Antibody design against an enterococcal PTS cellobiose transporter subunit IIB

The site on this Enterococcus PTS cellobiose transporter subunit IIB asks an antibody to handle two kinds of chemistry at once. A helix displays lysine, arginine and polar amides right beside leucine, isoleucine and methionine, and the flanking loops add exposed backbone and more nonpolar surface. Covering the greasy parts risks stripping water from the charged and polar groups next to them.

The target sequence is: MEKVVFIDRSTLAGSLIKIFARNIQMLSEDQISVTVLTPERLASYRFSQEKIVLVDPLLSLTDPMIHQTIPPRIKRLSFPAKHYSGMNTEGILELIQQA

The starting antibody Fv is: VH: EVKLEESGGGLVQPGGSMKLSCAASGFTFSEYEMDWVRQSPEKGLEWVAEIDDPNSDYAIHYAESVKGRFTVSRDDSKSSVYLQMNSLRAEDTGIYYCSGFDFLYWGQGTLVTVSA VL: QVVLTQSPGIMSASPGEKVTITCSASSSVSLVYWFQQKPGTSPKLWIYSTSYLRSGVPARFRGSGSGTSYSLTISRMEAEDAATYYCQQLIKTPFTFGGGTKLEIK

All structures and binding outcomes here are predicted, and none is measured. Numbering is sequential along each chain and follows no antibody scheme. Antibody residues are labelled heavy or light, and unlabelled residues belong to the target. Each variant is built on the best design so far, called the reference, and compared with it.

In the starting model, the heavy chain meets the positive charges: heavy D52 and D53 pair with target K18, heavy E33 with target R22, and heavy D57 with target R41. Heavy F101 lies across target R22, Q25 and M26. The light chain hydrogen-bonds to target N23 and covers nonpolar residues including I19, M26, L27 and M87.

The first variant combines heavy D52N and F101I with light Y33L and Y48L, and it ranks far worse. In the reference, light Y33 hydrogen-bonds to target N23, while light Y48 rests against N23 and M26 and bonds to the backbone of L27. Leucine side chains can make neither bond. The heavy swaps also take away a charge facing K18 and the ring over R22. No reliable bound structure emerges, and the loss cannot be assigned to one swap.

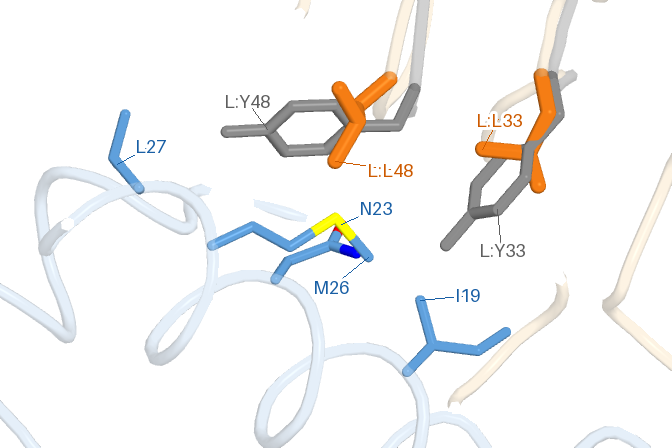
Light Y48L and Y33L are laid onto the reference pose near target I19, N23, M26 and L27, with old side chains gray, new ones orange and target residues blue. Here and below, any dashes link polar atoms that lie close in one sampled model; the description keeps to bonds found in a majority of the models.

Heavy E50Y with light Y33H, T93S and F95Y gives a large predicted loss. Heavy E50 and light T93 only graze target A13 in the reference, and light F95 sits against A13 and G14. Larger side chains may crowd that loop, and histidine may fall short of the bond that light Y33 makes to N23. Both ideas are inferences, since the variant cannot be placed on the target with confidence.

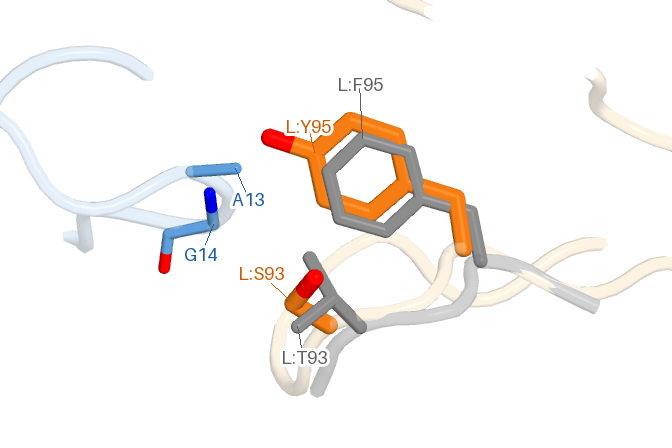
Light F95Y and T93S are overlaid on the reference pose beside target A13 and G14.

With heavy P54E and S56Y plus light Y52H and I91Y, predicted binding is essentially unchanged. Heavy E54 keeps the backbone hydrogen bond to target R41 and adds a salt bridge. Heavy Y56 trades the serine's bond to K18 for one to D8 and lies against K18 and V36, while heavy N55 gains a bond to the V36 backbone. Light H52 bonds to E90 but leaves T89, light Y91 makes little contact, and heavy D53 loses its salt bridge to K18. The gains and losses may simply cancel.

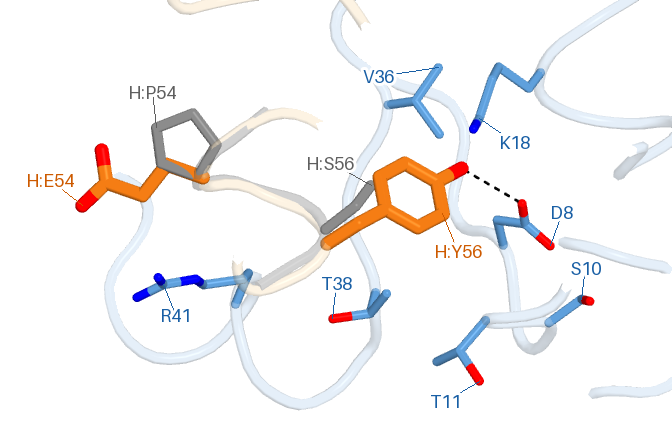
Heavy S56Y and P54E are shown with target residues including D8, K18, V36 and R41.

A variant carrying heavy A59P and F101L with light I91L and F95Q ranks far worse, and its position on the target is uncertain. Heavy A59 and light I91 are marginal contacts in the reference, whereas the two phenylalanines cover the target's helix and its A13 and G14 loop. Proline could distort CDR-H2, or a flexible, polar glutamine could cover that loop poorly, but this variant cannot separate the possibilities.

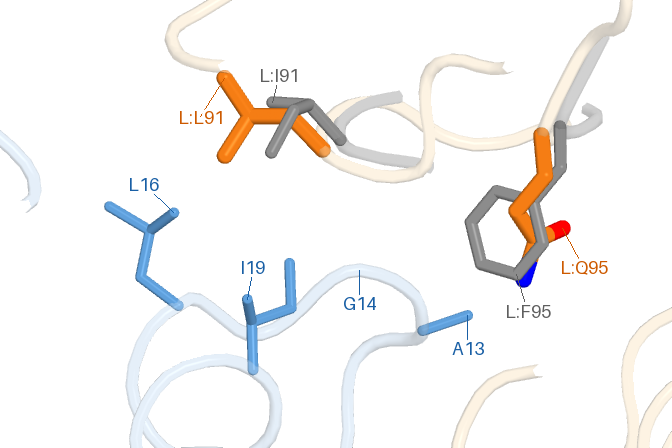
Light I91L and F95Q are placed on the reference pose next to target A13, G14, L16 and I19.

Light S30L, made alone, improves predicted binding. This CDR-L1 serine only brushes target M87, whereas the leucine reaches L16 and settles against it. The likely benefit is burial of nonpolar surface that a short, polar side chain leaves uncovered. The swap is carried forward in the new reference.

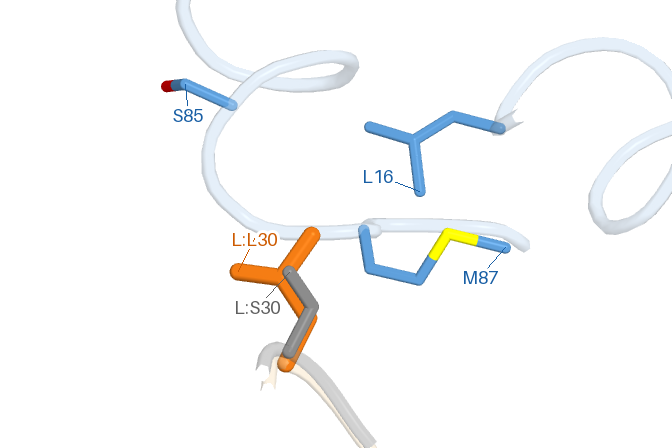
Light S30L is shown with target L16, S85 and M87.

Heavy E33D, F101L and D102G together with light L90Y sharply reduce predicted binding. There is no dependable model of the complex, so only the old contacts offer clues. A shorter acid at heavy 33 may struggle to reach target R22, just as both CDR-H3 swaps trim the packing around that arginine. Tyrosine may also be too large where light L90 meets I19.

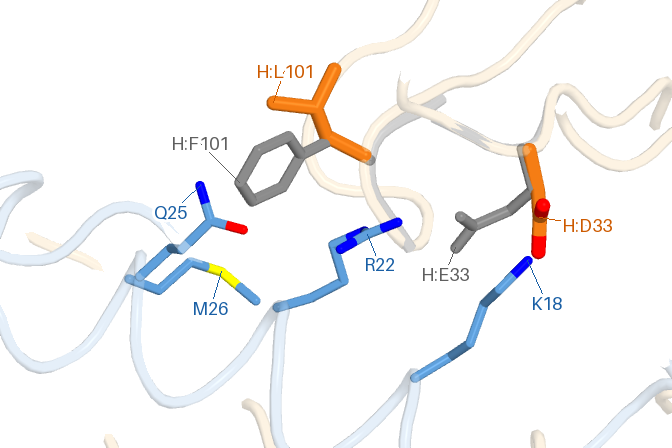
Heavy F101L and E33D are laid onto the reference pose with target K18, R22, Q25 and M26.

The single swap light I91V ranks worse. The CDR-L3 isoleucine has only glancing contact with target G14, L16 and I19, and the shorter valine no longer reaches L16. Its neighbour, light L90, also loses its packing against I19. That indirect change may be the real cost in this setting.

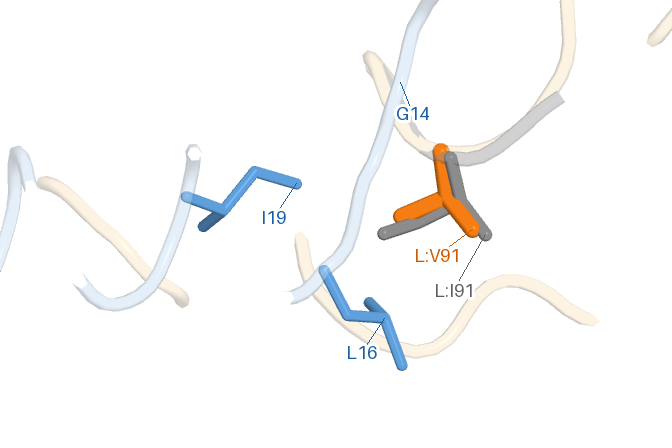
Light I91V appears beside target G14, L16 and I19.

Heavy P54E with heavy D102L brings a large predicted gain. In CDR-H3, heavy D102 lies against target R22 without forming a salt bridge. Leucine keeps that contact and extends it to I19, plausibly replacing a poorly compensated charge with a side chain suited to isoleucine and the hydrocarbon stem of arginine. Heavy E54 makes just the backbone bond to R41 that proline already makes. The contacts point toward the leucine, but neither swap is tested alone. Both enter the reference.

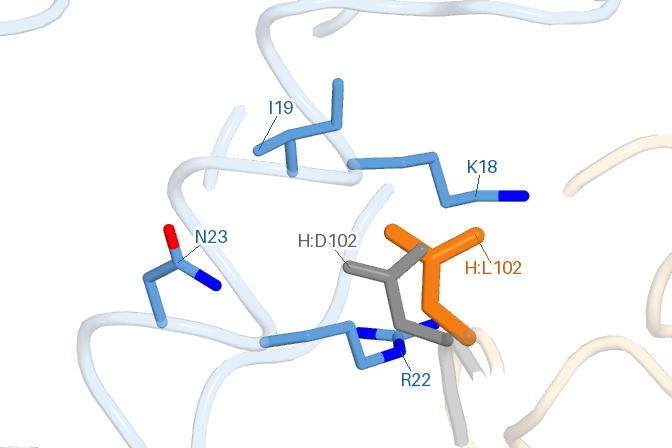
Heavy D102L is shown with target K18, I19, R22 and N23.

Next come heavy F101P and light Y48R, T93V and F95M, which together rank far worse and yield no trustworthy pose. The reference uses heavy F101 against target R22 and Q25, light Y48 against N23, M26 and L27, and light T93 and F95 at the A13 loop. Removing aromatic rings from all these areas probably disrupts the fit, and arginine brings positive charge toward a helix that already carries some.

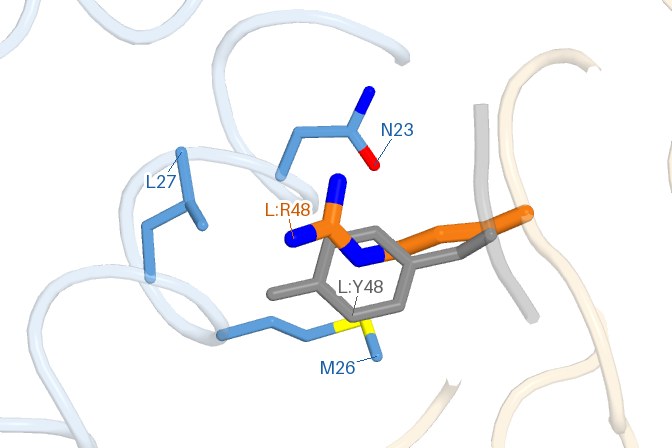
Light Y48R is drawn with target N23, M26 and L27.

Pairing heavy S56D with light L30Y reduces predicted binding. Locally, both swaps look productive: heavy D56 turns a hydrogen bond with target K18 into a salt bridge and touches T11, while light Y30 keeps L16 and adds M87. Heavy H61, however, loses its hydrogen bond to the A13 backbone. That loss, or crowding of acids around K18, may contribute, though the contacts do not settle the cause.

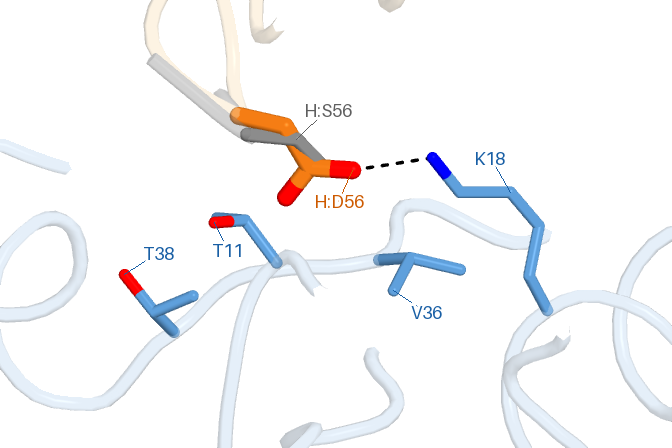
Heavy S56D is shown among target T11, K18, V36 and T38.

Light L31I leaves predicted binding about where it is. Either side chain rests on target M87, and the added contact of heavy A59 with T11 brings no evident advantage. This CDR-L1 position seems tolerant of a change in branching. The reference keeps its leucine.

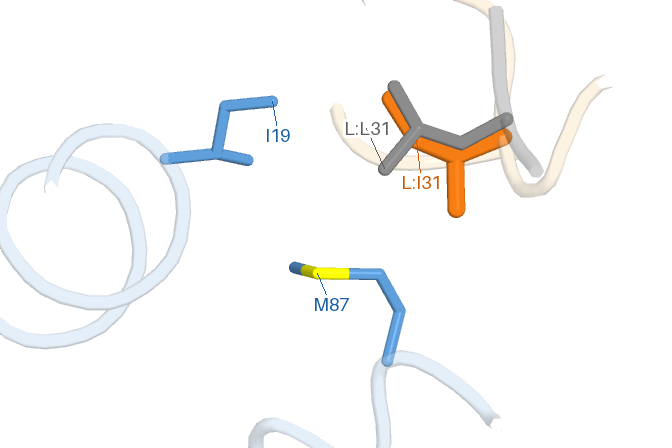
Light L31I appears with target I19 and M87.

The variant with heavy D53S and light F95H ranks level with the reference. Serine gives up the salt bridge to target K18, and histidine holds A13 but not G14. Elsewhere, heavy N55 gains a backbone bond with T38 and heavy A59 meets T11, while heavy D57 comes close to the like-charged E40 and light Y52 leaves T89. The heavy D53 salt bridge appears dispensable here, perhaps because K18 has other partners. Neither swap is kept.

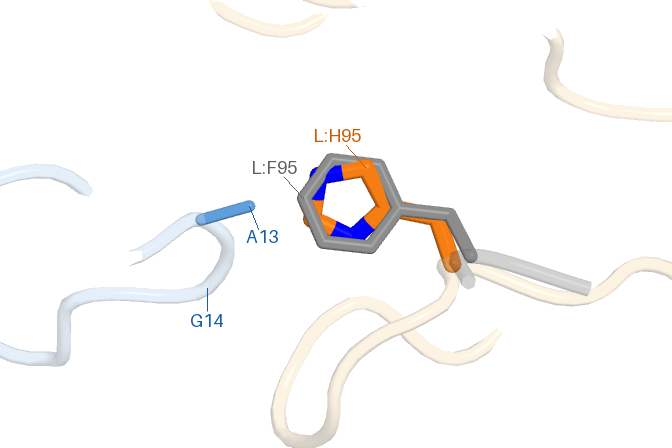
Light F95H is shown beside target A13 and G14.

Heavy Y32F and S56N produce neither a predicted gain nor a loss. Phenylalanine stays against target R22 but lacks the hydroxyl that bonds to Q25. Asparagine bonds to the V36 backbone in place of K18, heavy D53 also lets go of K18, and heavy A59 picks up T11. The lost polar contacts seem replaceable, and the reference stands.

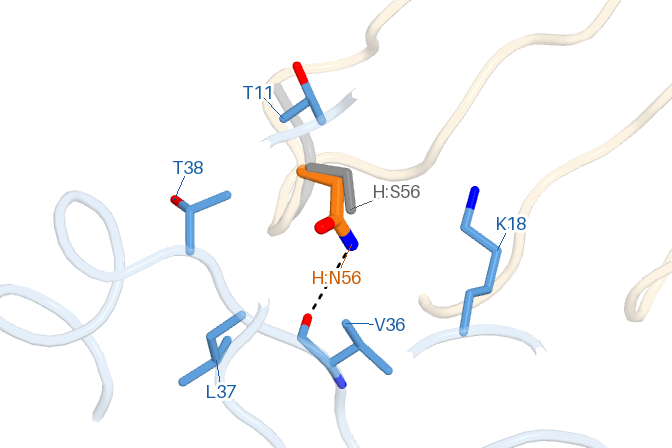
Heavy S56N is drawn with target T11, K18, V36, L37 and T38.

For heavy E31D with heavy L104G, predicted binding is about the same. Either acid at heavy 31 merely skims target R22. Glycine removes the contact of heavy L104 with M26, but heavy F101 and light R54 now meet that methionine, which may compensate. These swaps are not carried forward.

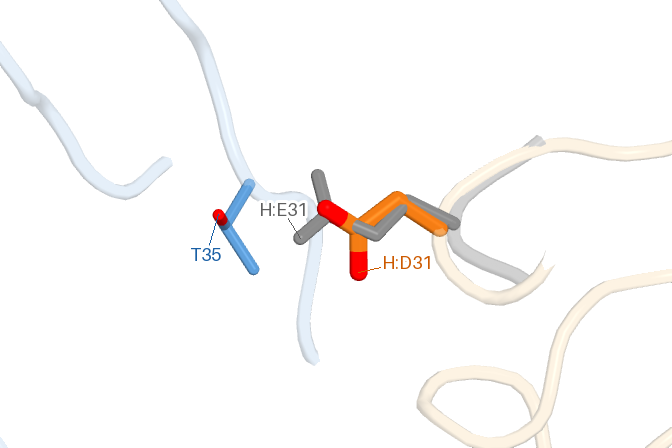
Heavy E31D is shown with target T35.

Heavy D52Y combined with light L31V, Y52L and I91V ranks better. The new CDR-H2 tyrosine gives up a salt bridge to target K18, instead lying against K18 and T11 and hydrogen-bonding to the L12 backbone. Light V31 and L52 preserve their predecessors' contacts, and light V91 now sits against L16. Heavy A59 gains T11, heavy F101 gains M26, and light S49 moves its hydrogen bond from N23 to T89. The tyrosine is a plausible contributor, but its effect is not isolated. Light I91V, a predicted loss when made alone earlier, may fit better here or may be outweighed. All four swaps join the reference.

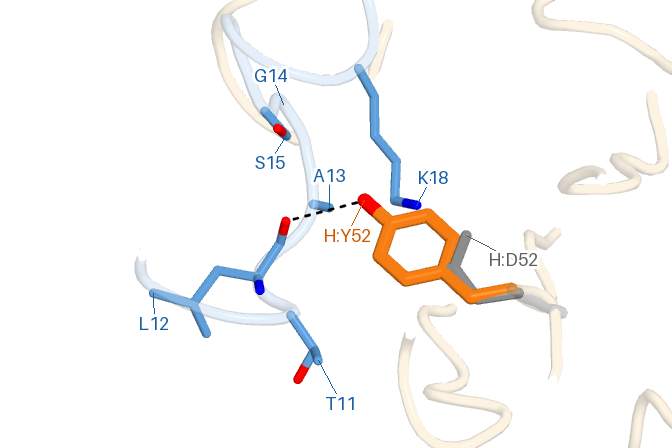
Heavy D52Y is shown with target T11 through S15 and K18.

Heavy E33K with light L30Y, Y48R and T93S results in a large predicted loss, with no well-defined bound arrangement. Lysine puts a positive charge where heavy E33 pairs with target R22, so repulsion is a reasonable suspect. The variant also removes the light Y48 ring from N23 and M26 and enlarges the residue covering L16 and M87, so the blame may be shared.

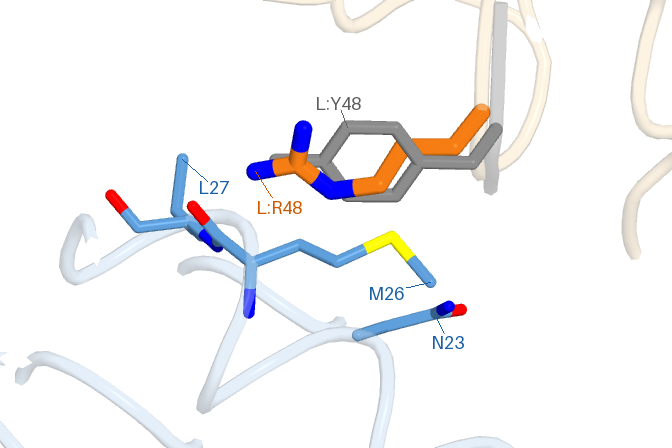
Light Y48R is overlaid on the reference pose near target N23, M26 and L27.

Heavy F101L with light T93S ranks about the same as the reference and is not kept. Leucine retains target R22 but loses Q25 and M26, and serine stays at the fringe of A13. Heavy L102 gains contact with K18, while light S49 loses its bond to T89. Each swap also occurs in variants with large losses, so their tolerance here suggests that those losses depend on the accompanying swaps or on the background.

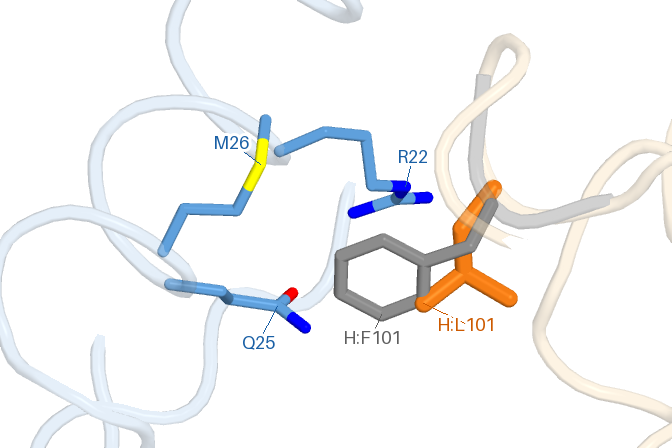
Heavy F101L appears with target R22, Q25 and M26.

The best design overall carries heavy D52Y, P54E and D102L with light S30L, L31V, Y52L and I91V. It ranks far better than the start, and its interface is predicted with confidence.

Its sequence is: VH: EVKLEESGGGLVQPGGSMKLSCAASGFTFSEYEMDWVRQSPEKGLEWVAEIYDENSDYAIHYAESVKGRFTVSRDDSKSSVYLQMNSLRAEDTGIYYCSGFLFLYWGQGTLVTVSA VL: QVVLTQSPGIMSASPGEKVTITCSASSSVLVVYWFQQKPGTSPKLWIYSTSLLRSGVPARFRGSGSGTSYSLTISRMEAEDAATYYCQQLVKTPFTFGGGTKLEIK

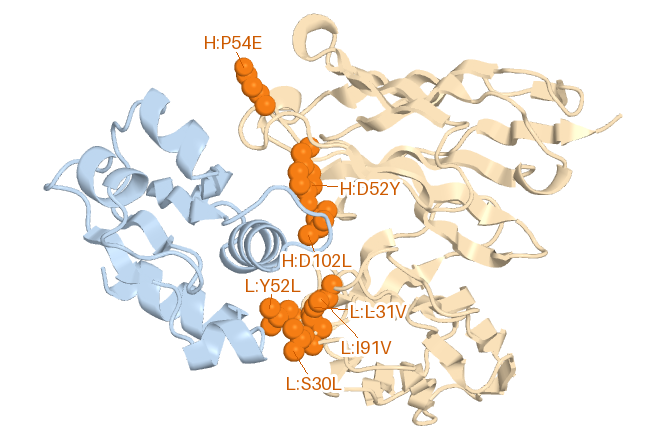
The whole final complex is shown with the target pale blue, the antibody pale orange and the side chains that differ from the start as orange spheres.

For this target, the predictions favor broad nonpolar coverage around a few polar anchors. Leucine at light 30, covering target L16, is the only gain traced to a single swap. Leucine at heavy 102, over I19 and R22, and tyrosine at heavy 52, along T11 and K18, belong to favored combinations. They suggest that the target's basic residues can serve as packing surfaces as well as charges. Aliphatic side chains at light 31, 52 and 90 cover M87, L27 and I19, while heavy H61 and light F95 hold the loop around A13.

The anchors to retain are glutamate at heavy 33 for target R22, and tyrosines at light 33 and 48 for N23 and the L27 backbone. Every variant that changes one of them ranks far worse, although always alongside other swaps. Heavy D57 pairs with R41 but is never varied. There appears to be more freedom at heavy 32, 53, 56 and 104, and heavy 101 accepts leucine in the best design.

The predictions argue for caution with new positive charges facing the helix, prolines in the contact loops, further acid near K18, and removal of several aromatic contacts at once. An added salt bridge or hydrogen bond does not reliably bring a predicted gain, whereas every variant that ranks better extends the packing on this site and leaves its anchors in place.